Engineer: An arginine on a target strand faces two neighbouring side chains' worth of chemistry in one: a long stalk to lean on and a charged tip. The target is a peptidase M15C domain-containing protein from Campylobacterales, possibly just one domain, and the binder is a 69-residue minibinder.

Target: MIERKSWHQGCPVELENLRYIRLKHHNFYRSEKMGEIIVHKDVADEVVEIFRELYEIRYPIRQMRLISDFLGSDWQSIEADNTSAFNCRKTSTKTGKWSQHAFGKAIDINPIENPFVFKTGRIAHIESYKYKKRIHKNNSFTDRSMLLKEDEVVQIFEKYGWKWGGDFTQYKDYQHFSK

Starting binder: MKKKIKPAKLVIEVIFDGKNNNIEVRLSLIDEDGRVVASDTFTYSPSDRRSLRRFFRRSERRFLRLLRR

Predicted starting complex, target first:
Amino acid sequence: MIERKSWHQGCPVELENLRYIRLKHHNFYRSEKMGEIIVHKDVADEVVEIFRELYEIRYPIRQMRLISDFLGSDWQSIEADNTSAFNCRKTSTKTGKWSQHAFGKAIDINPIENPFVFKTGRIAHIESYKYKKRIHKNNSFTDRSMLLKEDEVVQIFEKYGWKWGGDFTQYKDYQHFSK
Amino acid sequence: MKKKIKPAKLVIEVIFDGKNNNIEVRLSLIDEDGRVVASDTFTYSPSDRRSLRRFFRRSERRFLRLLRR
Repeated sequence: MIERKSWHQGCPVELENLRYIRLKHHNFYRSEKMGEIIVHKDVADEVVEIFRELYEIRYPIRQMRLISDFLGSDWQSIEADNTSAFNCRKTSTKTGKWSQHAFGKAIDINPIENPFVFKTGRIAHIESYKYKKRIHKNNSFTDRSMLLKEDEVVQIFEKYGWKWGGDFTQYKDYQHFSK
Repeated sequence: MKKKIKPAKLVIEVIFDGKNNNIEVRLSLIDEDGRVVASDTFTYSPSDRRSLRRFFRRSERRFLRLLRR
């Protein structure tokens, strides 16, 4: 059985314009882990700095692994609460529209704690419903991983010119940052 | 006969030591066999973000020259 890679012929970004980044992050278990992400070369330097600042403020990330570790499946990556970036995929087979992640300039952070919320209020992953209300209640790792507008994490991304999906009006994508 | 280098990826490895002023970054060109064919290292402080961008640009140009040989 051949596993699907995150990049393939026909992607909107050429392979030579991608950068594989290894850096450490705090996890949900009081330890540090080496994380991996792939981004476009044009944002690689600021992505290094963004994640350095997240590390310095001790923002917890459950895991950060390449989408290929999840067979290229966005669903499985979200289900595992995986922080991810590059993924050569379309948002809908009906429209054929490329995901912003297919350009290497979008990052999803702790997706279970930061769900996509449809305009109707529906959330696809059941485990995310307890995070629908966007309020910090305590100091647990899962609570601290929630991204709220006033949080330093969101401000760090915005300082580098990234837009936060929590500011969308037709739906909310709390995990999503794009440039 | 020289073996033609077939690059597969550019890897950025970042080491945050215990002090905010000391970030080590290694940029490595890796071929299809997983072999490091070129590498460059830069140490900087957080205030030098533009220096990191210049490091990447210079190192990538140097690597491209190696590939054209």

Analyst: That arginine is Arg22, on the strand the binder's first strand pairs with, while the binder's helix lies against a target helix carrying Asp45, Glu46 and Glu49. All structures and binding effects here are computed, not measured. The baseline is the best design so far.

Engineer: I only want mutations that improve predicted binding. Does R49F qualify?

Analyst: It doesn't; predicted binding falls sharply. The binder's helical Arg49 forms salt bridges with target Asp45 and Glu46 and rests against Glu49 and Tyr160. Phenylalanine touches all four but is uncharged, which probably suits this acidic patch poorly.

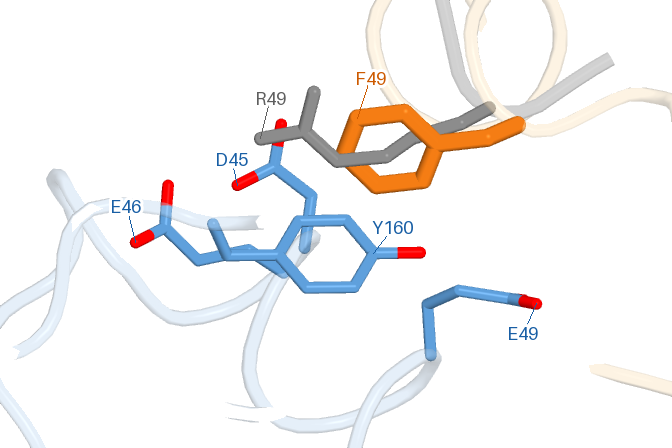
R49F beside target Asp45, Glu46, Glu49 and Tyr160, with the old side chain gray, the new one orange and target residues blue. These views use one predicted model apiece and draw its polar contacts as dashes; the discussion ignores those that don't recur across predictions.

Engineer: How does V14I change binding?

Analyst: It badly erodes predicted binding. The binder's Val14 hydrogen-bonds through its backbone to target Arg22 and nestles against Leu23 and Val48. Isoleucine yields no reliable pose; perhaps there is no room for another carbon.

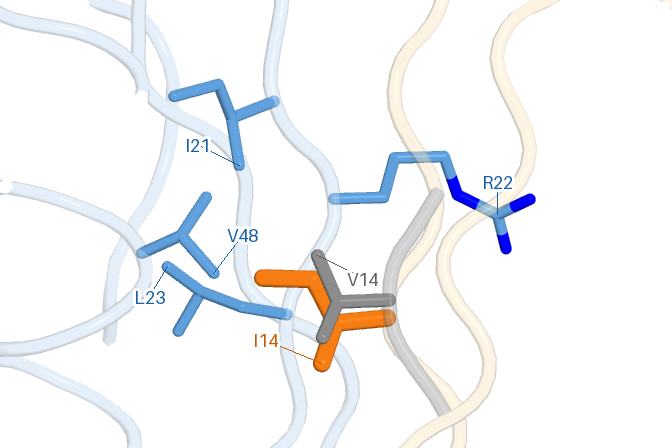
V14I near target Ile21, Arg22, Leu23 and Val48.

Engineer: After V11W with N20H, does binding go down?

Analyst: Yes, steeply, in the prediction. On the binder's first strand, Trp11 leans on target Tyr20, which valine only grazed; loop position 20 makes no lasting contact either way. Binder Val14 trades target Leu23 for Ile21, and Leu10 loses its backbone bond to Tyr20. The strand pairing may be disturbed, though neither mutation is isolated.

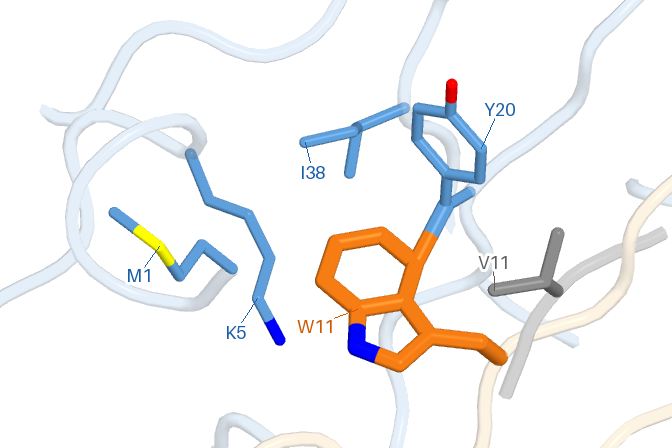
V11W with target Met1, Lys5, Tyr20 and Ile38.

Engineer: Does L10E with L52N show enhanced affinity over the baseline?

Analyst: No, predicted affinity is greatly diminished, with no trustworthy pose. The binder's Leu10 lies against target Arg19, and its helical Leu52 against Asp45 and Val48. Both hydrophobic side chains turn polar, and either change could be responsible.

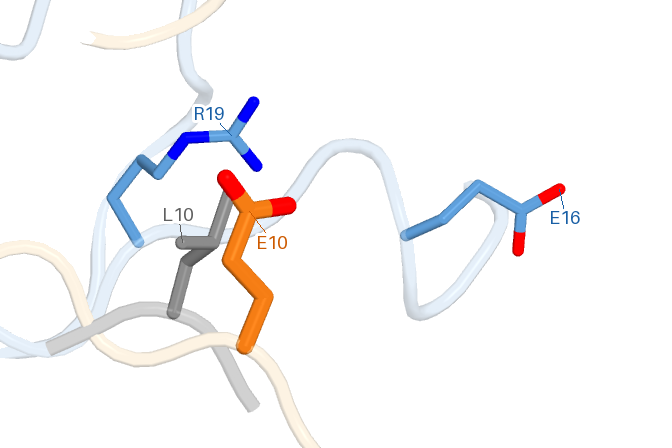
L10E laid onto the earlier design's pose, near target Glu16 and Arg19.

Engineer: Does V11W with R49Y raise, lower or preserve binding?

Analyst: It lowers predicted binding greatly. Binder Trp11 again meets target Tyr20. Binder Tyr49 keeps arginine's neighbours and hydrogen-bonds to target Asp45, but both salt bridges disappear. Lost charge is a plausible cause, though tryptophan may contribute.

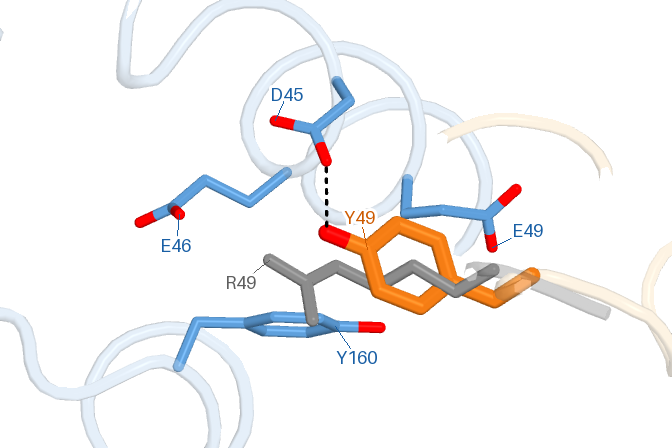
R49Y among target Asp45, Glu46, Glu49 and Tyr160.

Engineer: Which direction does binding move with K9H?

Analyst: Far downward, as modelled. On the binder's first strand, Lys9 brushes target Tyr20, while histidine has no stable contact. Elsewhere, binder Arg49 approaches the like-charged target Arg52 and Lys159, and Leu52 shifts from Asp45 to Glu49. The local change hardly explains so large a loss.

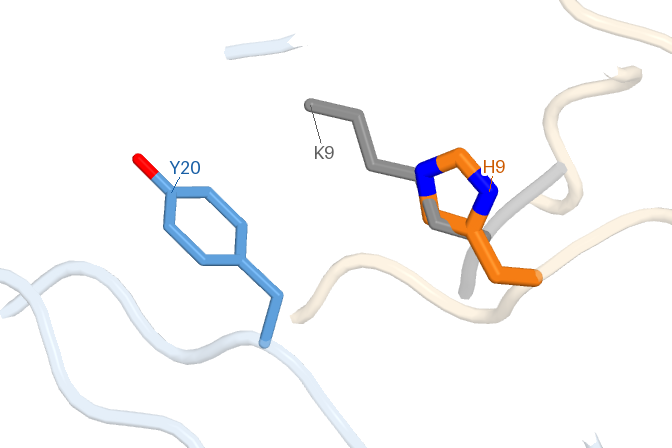
K9H near target Tyr20.

Engineer: Does Y44L with F56Y qualify as an improvement?

Analyst: It doesn't; predicted binding drops heavily, and the pose becomes uncertain. Tyr44, on the binder's third strand, hydrogen-bonds to target Glu49, which leucine's side chain cannot do. Helical Phe56 sits against target Ala44 and Asp45, where an added hydroxyl might fit poorly. Their effects can't be separated.

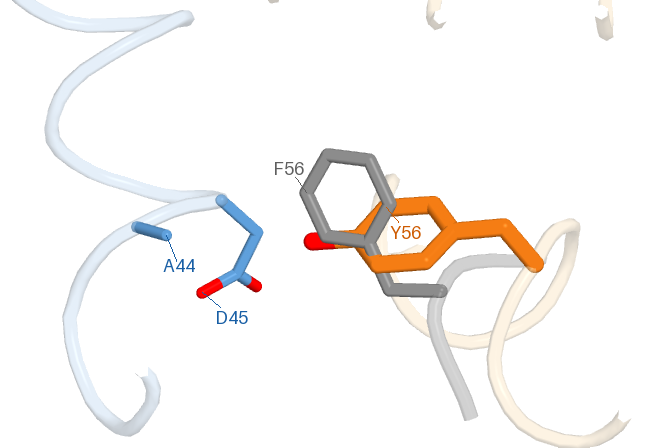
F56Y laid onto the earlier design's pose, beside target Ala44 and Asp45.

Engineer: What does E60G do to binding?

Analyst: It severely erodes computed binding, leaving no dependable pose. The binder's Glu60 forms a salt bridge with target Arg19. Glycine removes that partner and may also loosen the binder's helix.

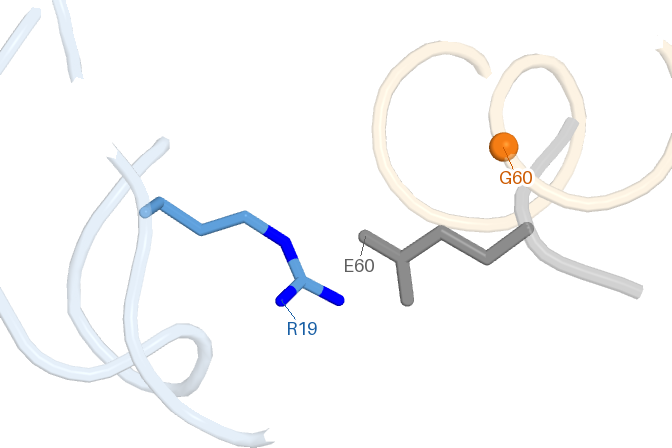
E60G near target Arg19.

Engineer: After P46I, does binding go down?

Analyst: Yes, predicted binding declines, though less drastically. The binder's loop residue Pro46 rests on target Arg52; isoleucine loses that contact, despite a new salt bridge between binder Lys9 and target Glu3. Proline's rigidity may hold the loop in place. The starting design remains the baseline.

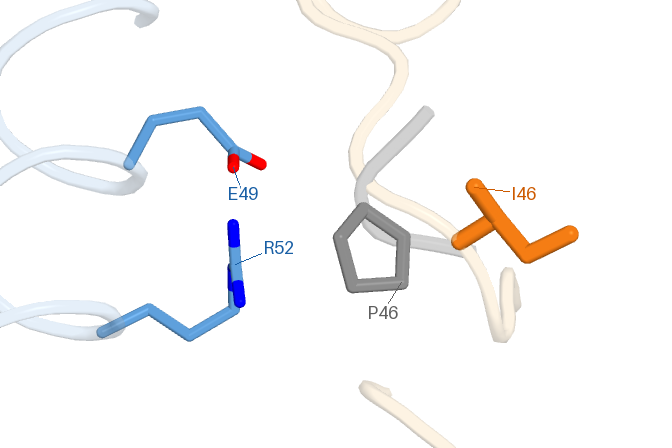
P46I near target Glu49 and Arg52.

Engineer: Does E13D show enhanced affinity?

Analyst: Yes, predicted affinity is enhanced, and E13D enters the baseline. On the binder's first strand, Glu13 both lies along target Arg22 and forms a salt bridge with it. Aspartate keeps only the bridge. Its shorter, less flexible side chain may hold the charge in position more easily.

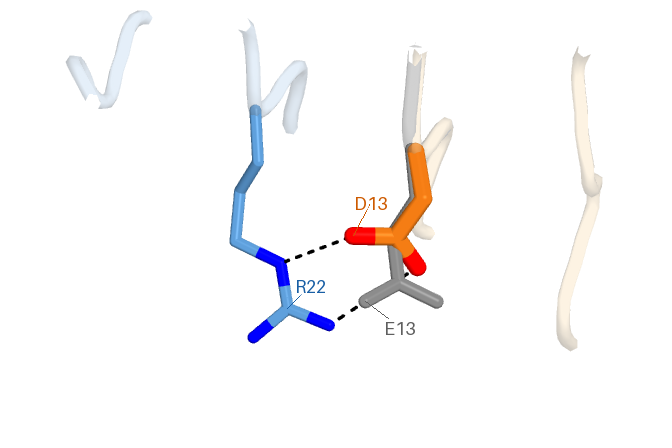
E13D beside target Arg22.

Engineer: Does L64R raise, lower or preserve binding?

Analyst: It roughly preserves predicted binding, and the baseline stands. Neither side chain at this position on the binder's helix engages the target consistently.

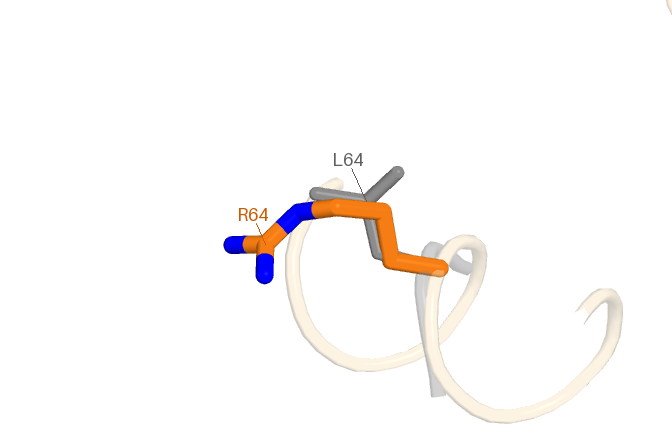
L64R, with no target residue close enough to draw.

Engineer: Which way does binding move with D13Q?

Analyst: Sharply downward in the prediction, without a credible pose. Glutamine can form hydrogen bonds but lacks the charge with which binder Asp13 pairs with target Arg22, suggesting that polarity alone is insufficient.

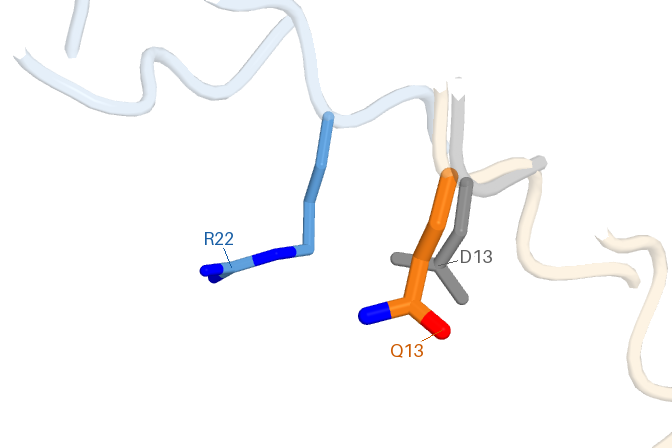
D13Q near target Arg22.

Engineer: Does A8M earn a place?

Analyst: It doesn't; predicted binding is about flat. The binder's loop residue Ala8 skims target Met1 and Leu15, and methionine finds no regular partner. Binder Phe16 also loses its backbone bond to target Lys24, apparently at little cost.

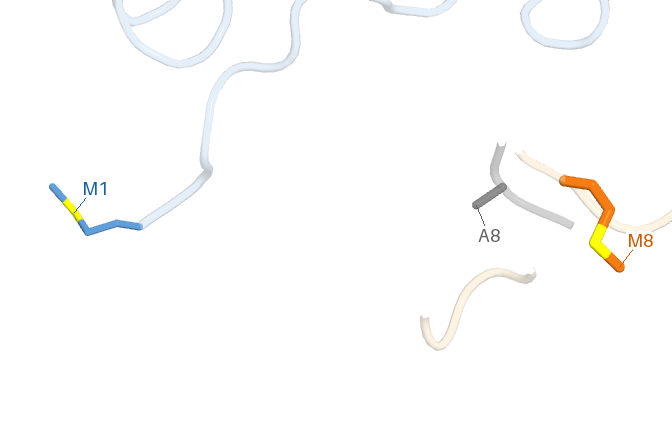
A8M near target Met1.

Engineer: How does D13S change binding?

Analyst: It strongly erodes predicted binding. Serine scarcely reaches target Arg22, and the salt bridge is gone. Binder Ile12 loses contact with target Arg19, Phe16 loses Leu23 and its bond to Lys24, and Arg49 nears the positive Lys159. With both neutral replacements faring badly, negative charge seems to matter at position 13.

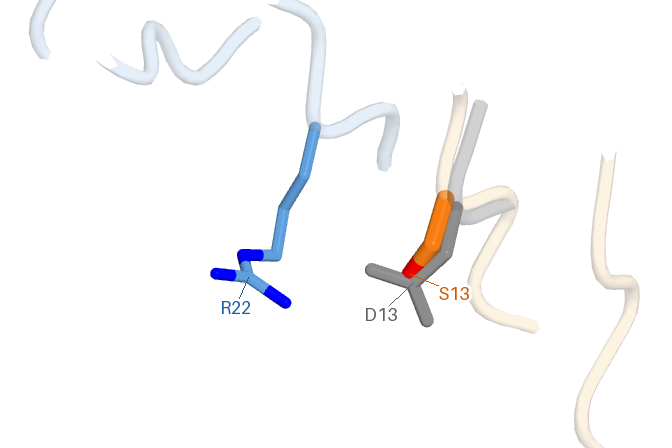
D13S near target Arg22.

Engineer: After E32W with R49K, does binding go down?

Analyst: No, predicted binding stays about level, so neither is kept. Binder Trp32 grazes target Met1, where the loop's glutamate had no steady partner. Lys49 gives up arginine's salt bridge to target Asp45 for one to Glu53 and hydrogen-bonds to Tyr160, though it sits near the positive Arg52 and Lys159. Keeping a positive charge may explain why this pair fares better than the variants with a ring at 49.

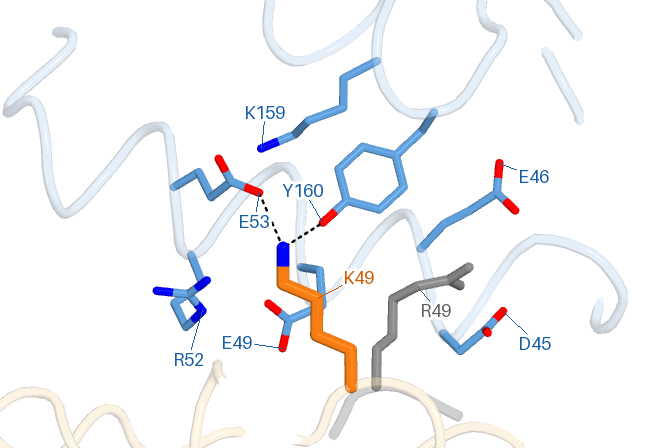
R49K among target Asp45, Glu46, Glu49, Arg52, Glu53, Lys159 and Tyr160.

Engineer: Does P7G with E24H show enhanced affinity?

Analyst: Yes, modelled affinity is enhanced, and both join the baseline. Binder Gly7 lightly touches target Leu15, where the loop's proline had no lasting contact; position 24, on the second strand, has none before or after. Binder Val14 loses target Leu23, and Phe16 its bond to Lys24. These contacts don't explain the gain, and neither mutation can claim it alone.

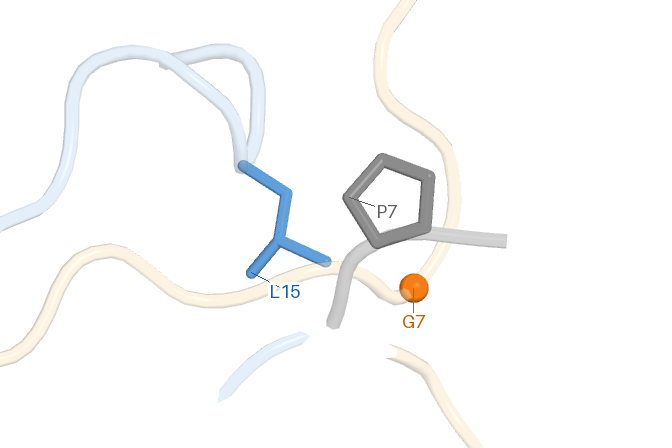
P7G near target Leu15, with the old binder laid onto the new pose.

Engineer: Does L10F raise, lower or preserve binding?

Analyst: It raises predicted binding and is kept. Binder Phe10 retains leucine's contact with target Arg19 and backbone bond to Tyr20, and also reaches Glu16. Binder Arg49 regains its salt bridge to Glu46. The broad ring probably covers more of the surface formed by those long target side chains.

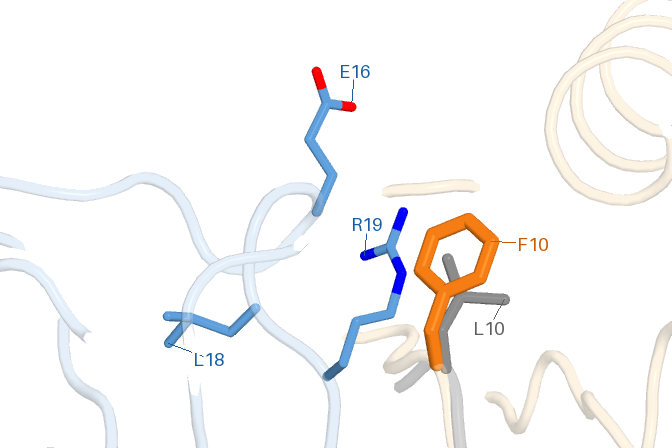
L10F beside target Glu16, Leu18 and Arg19.

Engineer: Which design comes out best, and what does this target want?

Analyst: The one carrying P7G, L10F, E13D and E24H. It has a confidently modelled interface and is predicted to bind far better than the start.

Final binder: MKKKIKGAKFVIDVIFDGKNNNIHVRLSLIDEDGRVVASDTFTYSPSDRRSLRRFFRRSERRFLRLLRR

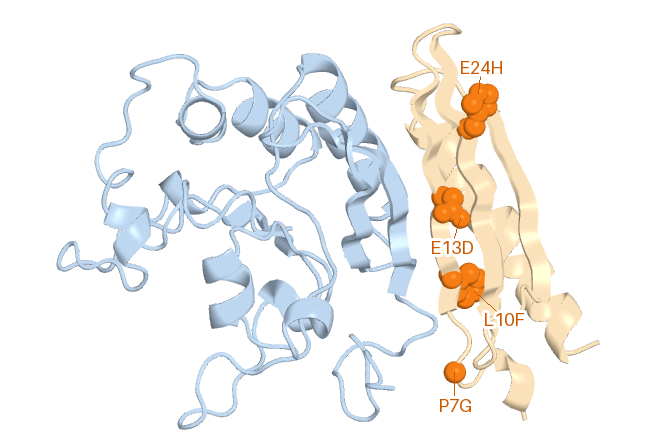
The final complex, with the target pale blue, the binder pale orange and side chains that differ from the start as orange spheres.

Analyst: The predictions favor a binder strand paired with target Tyr20 and Arg22 through the backbone at positions 10, 12 and 14. They favor phenylalanine at 10, a short acid at 13 facing Arg22, and valine at 14 against Val48. On the binder's helix, they favor positive charge at 49 by the acidic patch and glutamate at 60 opposite Arg19, with proline in the loop at 46.

Binder Ile12, Phe16, Ile23 and Arg53 also contact the target but are never varied, while Tyr44, Leu52 and Phe56 change only in paired mutations, so their requirements are less certain. The predictions argue against neutral residues at 13, aromatic rings at 49, isoleucine at 14 or 46, histidine at 9 and glycine at 60.